Side-chain replacements in a nanobody modelled against a glucose-family PTS IIA component

The starting design was a 122-residue nanobody set against the IIA component of a glucose-subfamily phosphotransferase system (PTS) from Anaerococcus, possibly just one domain of that protein. All structures here were predicted, and every outcome was computed from their interfaces rather than measured. Numbering is sequential along each chain, not by an antibody scheme.

Target: MFDFFKKKKKEEKIVSIASPVKGKVVKLEEVPDPVFAEKMVGDGFAVEPENGEVFAPVSGEVTLQPEGYHAIGIKTQEGLEVLVHFGLETVELKGEGFTPHVKVGDIVKKGDKVLSVDIEKIKDKVPSIITPCIVANLEENILSEINFDANCGKEVQTVTIAE

Starting design: QVQLQESGGGLVQAGGSLRLSCAVSGSISGIRSFDWYRQAPGKQRELVASLLAGRSTKYADSVKGRFTITRDNAKNTVYLQMNSLKPEDTAVYYCHAVELRLGRDFGIRRYWGQGTQVTVSS

Backbone model:
Amino acid sequence: MFDFFKKKKKEEKIVSIASPVKGKVVKLEEVPDPVFAEKMVGDGFAVEPENGEVFAPVSGEVTLQPEGYHAIGIKTQEGLEVLVHFGLETVELKGEGFTPHVKVGDIVKKGDKVLSVDIEKIKDKVPSIITPCIVANLEENILSEINFDANCGKEVQTVTIAE
Amino acid sequence: QVQLQESGGGLVQAGGSLRLSCAVSGSISGIRSFDWYRQAPGKQRELVASLLAGRSTKYADSVKGRFTITRDNAKNTVYLQMNSLKPEDTAVYYCHAVELRLGRDFGIRRYWGQGTQVTVSS
């Protein structure tokens, strides 16, 4: 009776993760760095970028932005920490080629522009411009299969929040 | 800061076994994985085994079923049990750890031991 009513009102909370950059969506395992490919820092997908315009994959608060701007972390209201890491070893560029459009503490909506990267300036200075997008604290939550047909702004994966 | 020190390497005949140890000291709060890499003469360093913070393990195809990574939390030691050793397993073996710092002090940090030689004779 009371439990039946609660069951009917309980819907799964689902967080949609959009591709943050124009380009081909690939499996994390295709990233040529074991830190990402073996999911040492989280699970998700990667994009082979066609340009350097980067958009928020989720809505939330910007909680992570290193001094060189090569990564951005956004915390959703559900508490997921979603990290976009533009390129590999891009920390070594010390901000060269990176122009942020947000700062830590900002509230962003999915699809807001967060970073511009001058790919032509940096692509020959790093091993790869492949860009992981991961959930750093997935824990018991359920990450969907990858939609490989998604492009910038389109849903690539969902996270179903465990109760 | 994390410090890693390997031991247990040596000379062994093909088909034999060795257990490598990696003593872990320092703060491990943020460590996301402990790993073993190896580097054979004239080759690039390659990942052999990983133990992730969620306790899942991963292995290179060349060592699956023969090598086992484990951790003893009480001793702060990571092990690599190597069975059915082959001459192609000859390499310097390195203990490795990945730390992820989240928030405003973001950083992915990698820590390496000094390495221990494993030589498998035919």

The nanobody's Ser33, Asp35, Leu47, Leu52 and Val98 gathered around target Met40, and Lys58 paired with target Glu38. CDR3 reached across a largely hydrophobic surface, laying Ile108 on target Phe36 and Val41, and Phe106 near target Leu64. Every replacement below was made in the nanobody.

1. V98S replaced a CDR3 valine that rested on target Val35 and Met40. It was predicted to be severely damaging. No reliable binding mode emerged, probably because a small, polar serine covers these greasy side chains poorly.

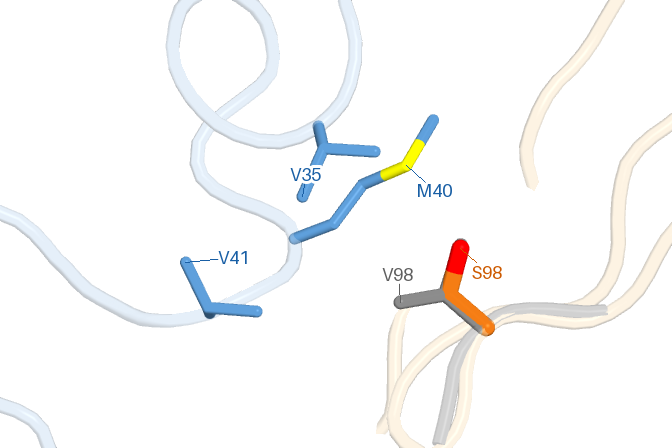
V98S on the earlier pose near target Val35, Met40 and Val41, with the old side chain gray, the new orange and target residues blue. Each close-up shows one of several predicted models, with close polar atoms joined by dashes; the text counts only contacts that most of the models share.

2. R32Y+G103A changed a CDR1 arginine hydrogen-bonded to the backbone of target Ala136, and a CDR3 glycine that grazed target Thr63 and Leu64. The prediction was heavy damage, with no trustworthy complex. Either the missing hydrogen bond or a less flexible loop could have been responsible.

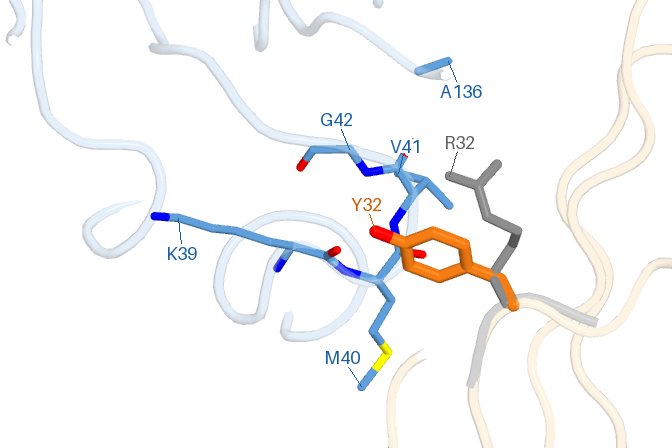
R32Y on the earlier pose, with target Met40, Val41 and Ala136.

3. R32P+L52K altered the same arginine and the CDR2 leucine lying on target Met40. This pair was predicted to be very damaging, and its placement was uncertain. Proline cannot donate a hydrogen bond and lysine brings charge to a hydrophobic contact, so both were suspects.

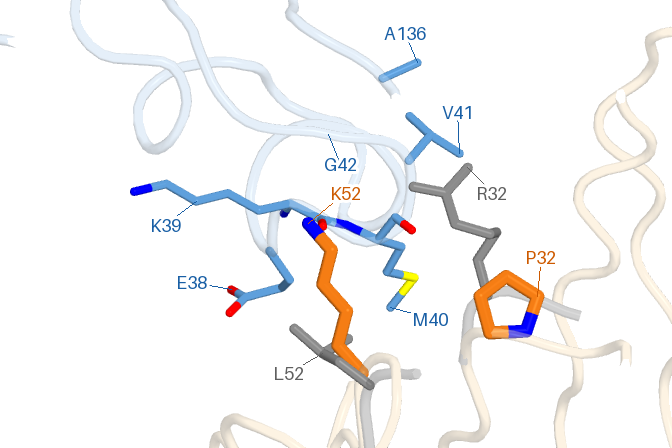
R32P+L52K on the earlier pose, with target Glu38, Met40 and Ala136.

4. S33A+L102M involved a serine against target Met40 and a leucine that only brushed target Leu64, Glu81 and Ala136. The mutant was predicted to be advantageous and became the best design so far. Ala33 kept the methionine contact, while Met102 settled against target Leu64 and Glu81. A less polar neighbour for the methionine and a more flexible chain at 102 may each have helped.

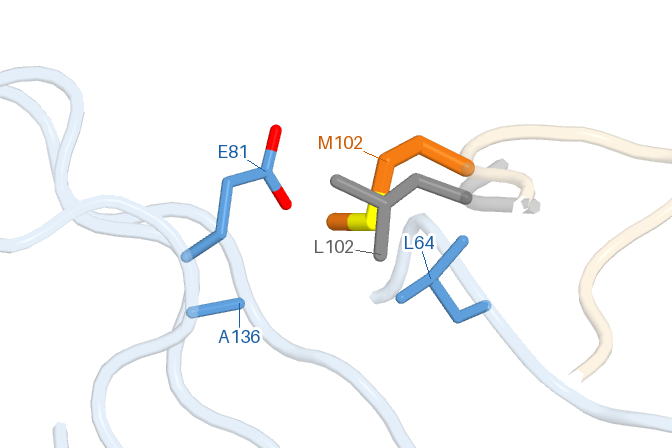
L102M with target Leu64, Glu81 and Ala136.

5. M102L+F106Y reversed the new methionine and added a hydroxyl to the ring lying on target Leu64, Pro66, Ala71 and Leu83. Predicted to be tolerated, with no real change, it was not kept. Tyr106 made the same contacts as phenylalanine, while Leu102 again made only glancing ones. Unless the effects cancelled, neither mattered much.

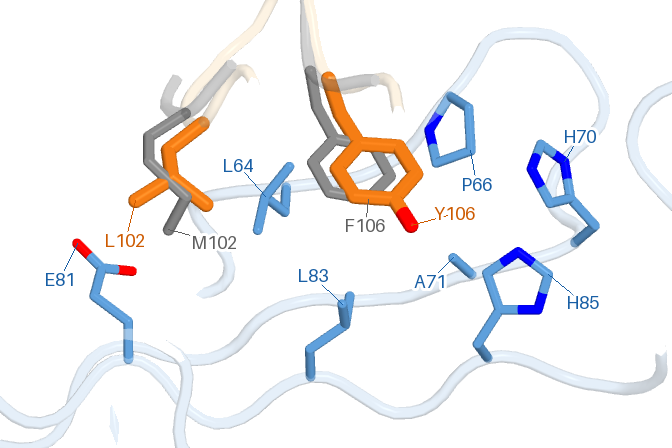
M102L+F106Y with target Leu64, Pro66, Glu81 and Leu83.

6. D35L+L52I changed two neighbours of target Met40. Severe damage was predicted. Both new side chains still touched the methionine, and Ile52 also reached target Glu38. However, nanobody Leu47 lost target Met40 and Arg110 lost target Val35, suggesting that the fit had shifted.

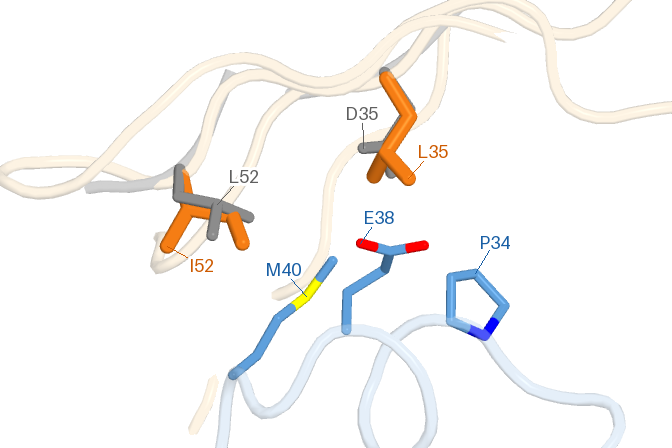
D35L+L52I with target Glu38 and Met40, the old binder laid onto the new pose.

7. D35I replaced only the aspartate beside target Met40. It too was predicted to be strongly damaging. Ile35 touched the methionine, but nanobody Leu47 again lost it. Since both mutants with a branched hydrophobic residue at 35 shared this loss, such side chains probably disturb the methionine's seat.

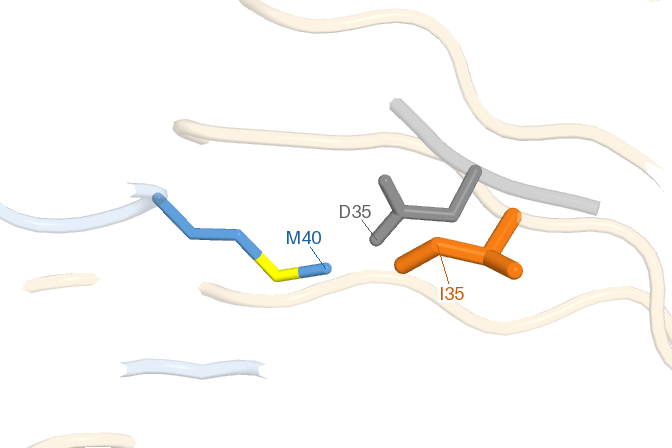
D35I with target Met40.

8. L52I+R110Q changed the leucine on target Met40 and an arginine that lay on target Val35 and formed a salt bridge with target Asp33. The combination was predicted to be advantageous and was carried forward. Ile52 touched target Glu38 as well as Met40, whereas Gln110 gave up the salt bridge and only skimmed the valine. The contacts do not clearly explain the gain, but it points to D35L as the likelier problem in mutant 6.

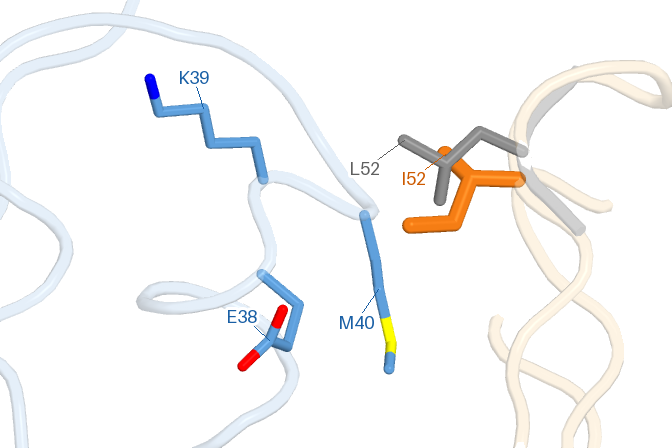
L52I with target Glu38, Lys39 and Met40.

9. S50G+I52R replaced a serine at the fringe of target Met40 and the isoleucine on target Glu38 and Met40. The predicted effect was severely damaging. Arg52 hydrogen-bonded to the glutamate's backbone, but nanobody Lys58 lost its own bond there. Gly50 made no steady contact, and nanobody Asp35 and Leu47 left the methionine. The new bond apparently did not compensate for the disrupted packing.

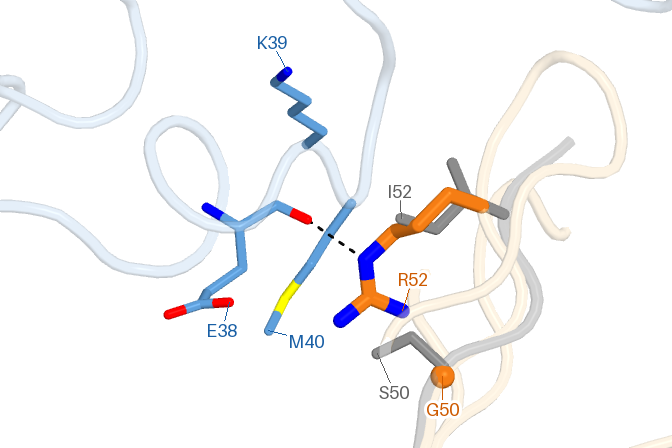
S50G+I52R with target Glu38, Lys39 and Met40, the old binder laid onto the new pose.

10. K58R+I108N altered the lysine that held target Glu38 by salt bridge and backbone hydrogen bond, and the isoleucine on target Phe36 and Val41. This was predicted to be highly damaging, leaving no dependable pose. Arginine preserves the charge, so a polar asparagine on a hydrophobic patch seemed the likelier cause, though it was not tested alone.

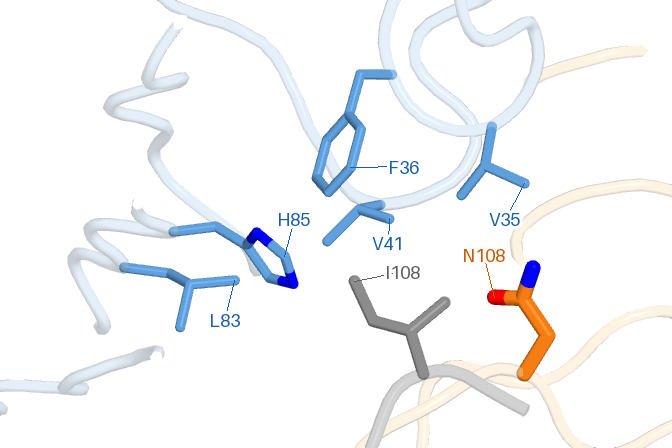
I108N with target Val35, Phe36, Val41 and Leu83.

11. R32W+F106M replaced the arginine contacting target Val41 and Ala136, and the ring on the target's Leu64 patch. Again the prediction was severe damage, and the nanobody could not be placed with confidence. Every mutant lacking Arg32 had fared this way, which suggests that it matters, although each carried a second replacement.

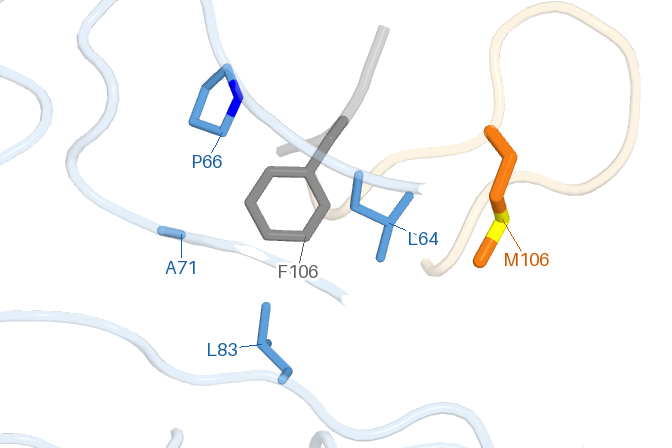
F106M on the earlier pose, with target Leu64, Pro66, Ala71 and Leu83.

12. L100W+F106L changed the leucine on target Val41 together with that same ring. The mutant was predicted to be very damaging and gave no convincing complex. Tryptophan may have been too bulky at 100, but its effect cannot be separated from that of Leu106.

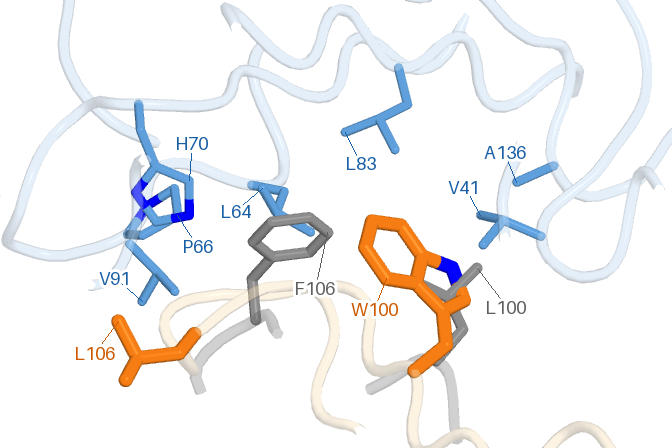
L100W+F106L with target Val41, Leu64, Pro66 and Leu83.

13. F106G removed the side chain lying on target Leu64, Pro66, Ala71 and Leu83. It was predicted to be strongly advantageous, giving a new best design so far. Gly106 made little contact itself, but nanobody Leu100 moved from target Val41 to Leu64, and Gly103 formed backbone-to-backbone hydrogen bonds with target Thr63 and Gln65. Glycine probably gave CDR3 the room or flexibility to lie along the target's main chain, which larger residues would not offer.

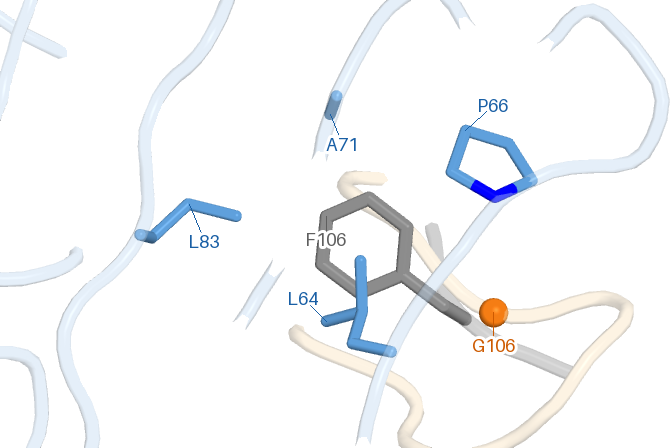
F106G with target Leu64, Pro66, Ala71 and Leu83.

14. M102Y+D105S replaced the methionine on target Glu81 and an aspartate close to the like-charged target Glu67. The pair was predicted to be tolerated, changing little, and was not retained. Tyr102 spread over target Thr63, Leu64 and Glu81, and Ser105 removed the charge clash. Neither apparent improvement yielded a net gain.

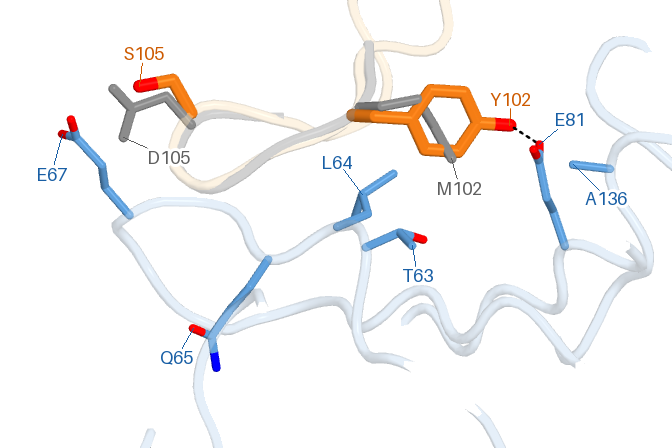
M102Y+D105S with target Thr63, Leu64, Glu67 and Glu81.

15. D105G replaced just that aspartate near target Glu67. The predicted result was neutral, so the best design so far stood. Gly105 made a backbone hydrogen bond with target Gln65. The repulsion had probably cost little, or its relief was offset by a looser loop.

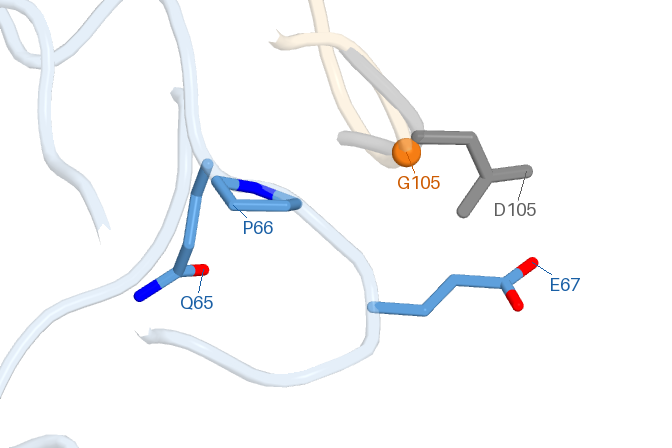
D105G with target Gln65, Pro66 and Glu67.

16. R101N+G106W changed an arginine that grazed target Leu64 and the glycine lightly touching target Leu64, Gln65 and Pro66. It was predicted to be damaging. Neither new side chain made much contact, nanobody Gly103 lost its backbone bonds, and Leu100 returned to target Val41. This reversal of mutant 13 suggests that bulk at 106 obstructed the closer fit, though Asn101 may have contributed.

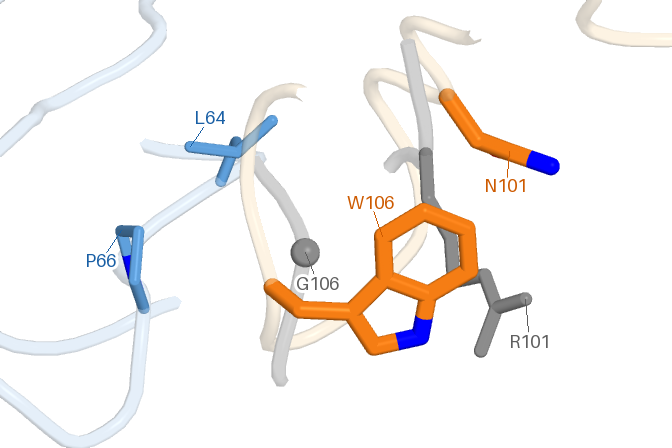
R101N+G106W with target Leu64 and Pro66.

17. G103Q+G107I replaced the glycine bonded to target Thr63 and Gln65, and another that brushed target Leu64. The prediction was that this was damaging. Gln103 lost the backbone bonds and merely skimmed target Lys75 and Glu81, while Ile107 met target Val91. Nanobody Leu100 and Arg104 also lost their packing, so the added side chains probably displaced the loop.

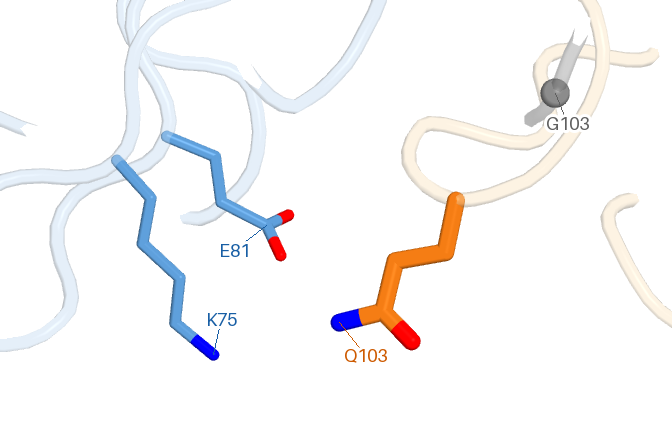
G103Q with target Lys75 and Glu81, the old binder laid onto the new pose.

The best design overall was mutant 13, carrying S33A+L52I+L102M+F106G+R110Q. It had a confidently modelled interface and was predicted to bind far better than the start.

Final design: QVQLQESGGGLVQAGGSLRLSCAVSGSISGIRAFDWYRQAPGKQRELVASLIAGRSTKYADSVKGRFTITRDNAKNTVYLQMNSLKPEDTAVYYCHAVELRMGRDGGIRQYWGQGTQVTVSS

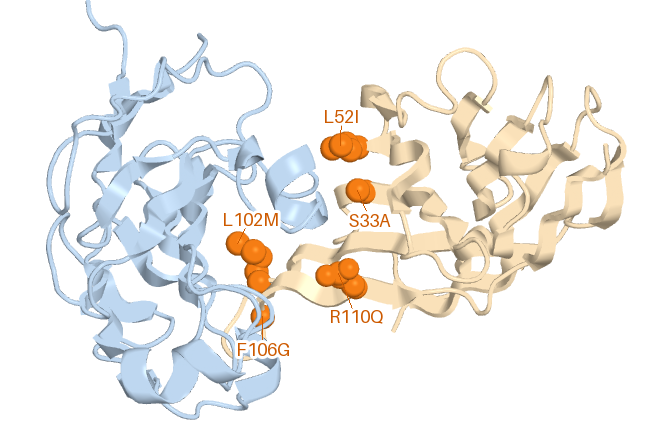
The final complex, with the target pale blue, the nanobody pale orange and side chains that differ from the start as orange spheres.

The predictions favor a binder that cradles target Met40 with compact, mostly nonpolar side chains: Ala33, Leu47 and Ile52, alongside Asp35. They favor hydrophobic Val98 and Ile108 over target Val35, Phe36 and Val41, and retention of Lys58 at target Glu38 and Arg32 at target Ala136, although those two were never replaced alone. At target Thr63 to Gln65 they favor main-chain pairing, with glycine at binder positions 103 and 106, Leu100 on target Leu64, and probably glycine at 107. Binder positions 102 and 105 appear permissive. They disfavor branched hydrophobic residues at 35 and serine at 98, and, less certainly, positive charge at 52, a polar residue at 108, and bulk that keeps CDR3 from the target backbone.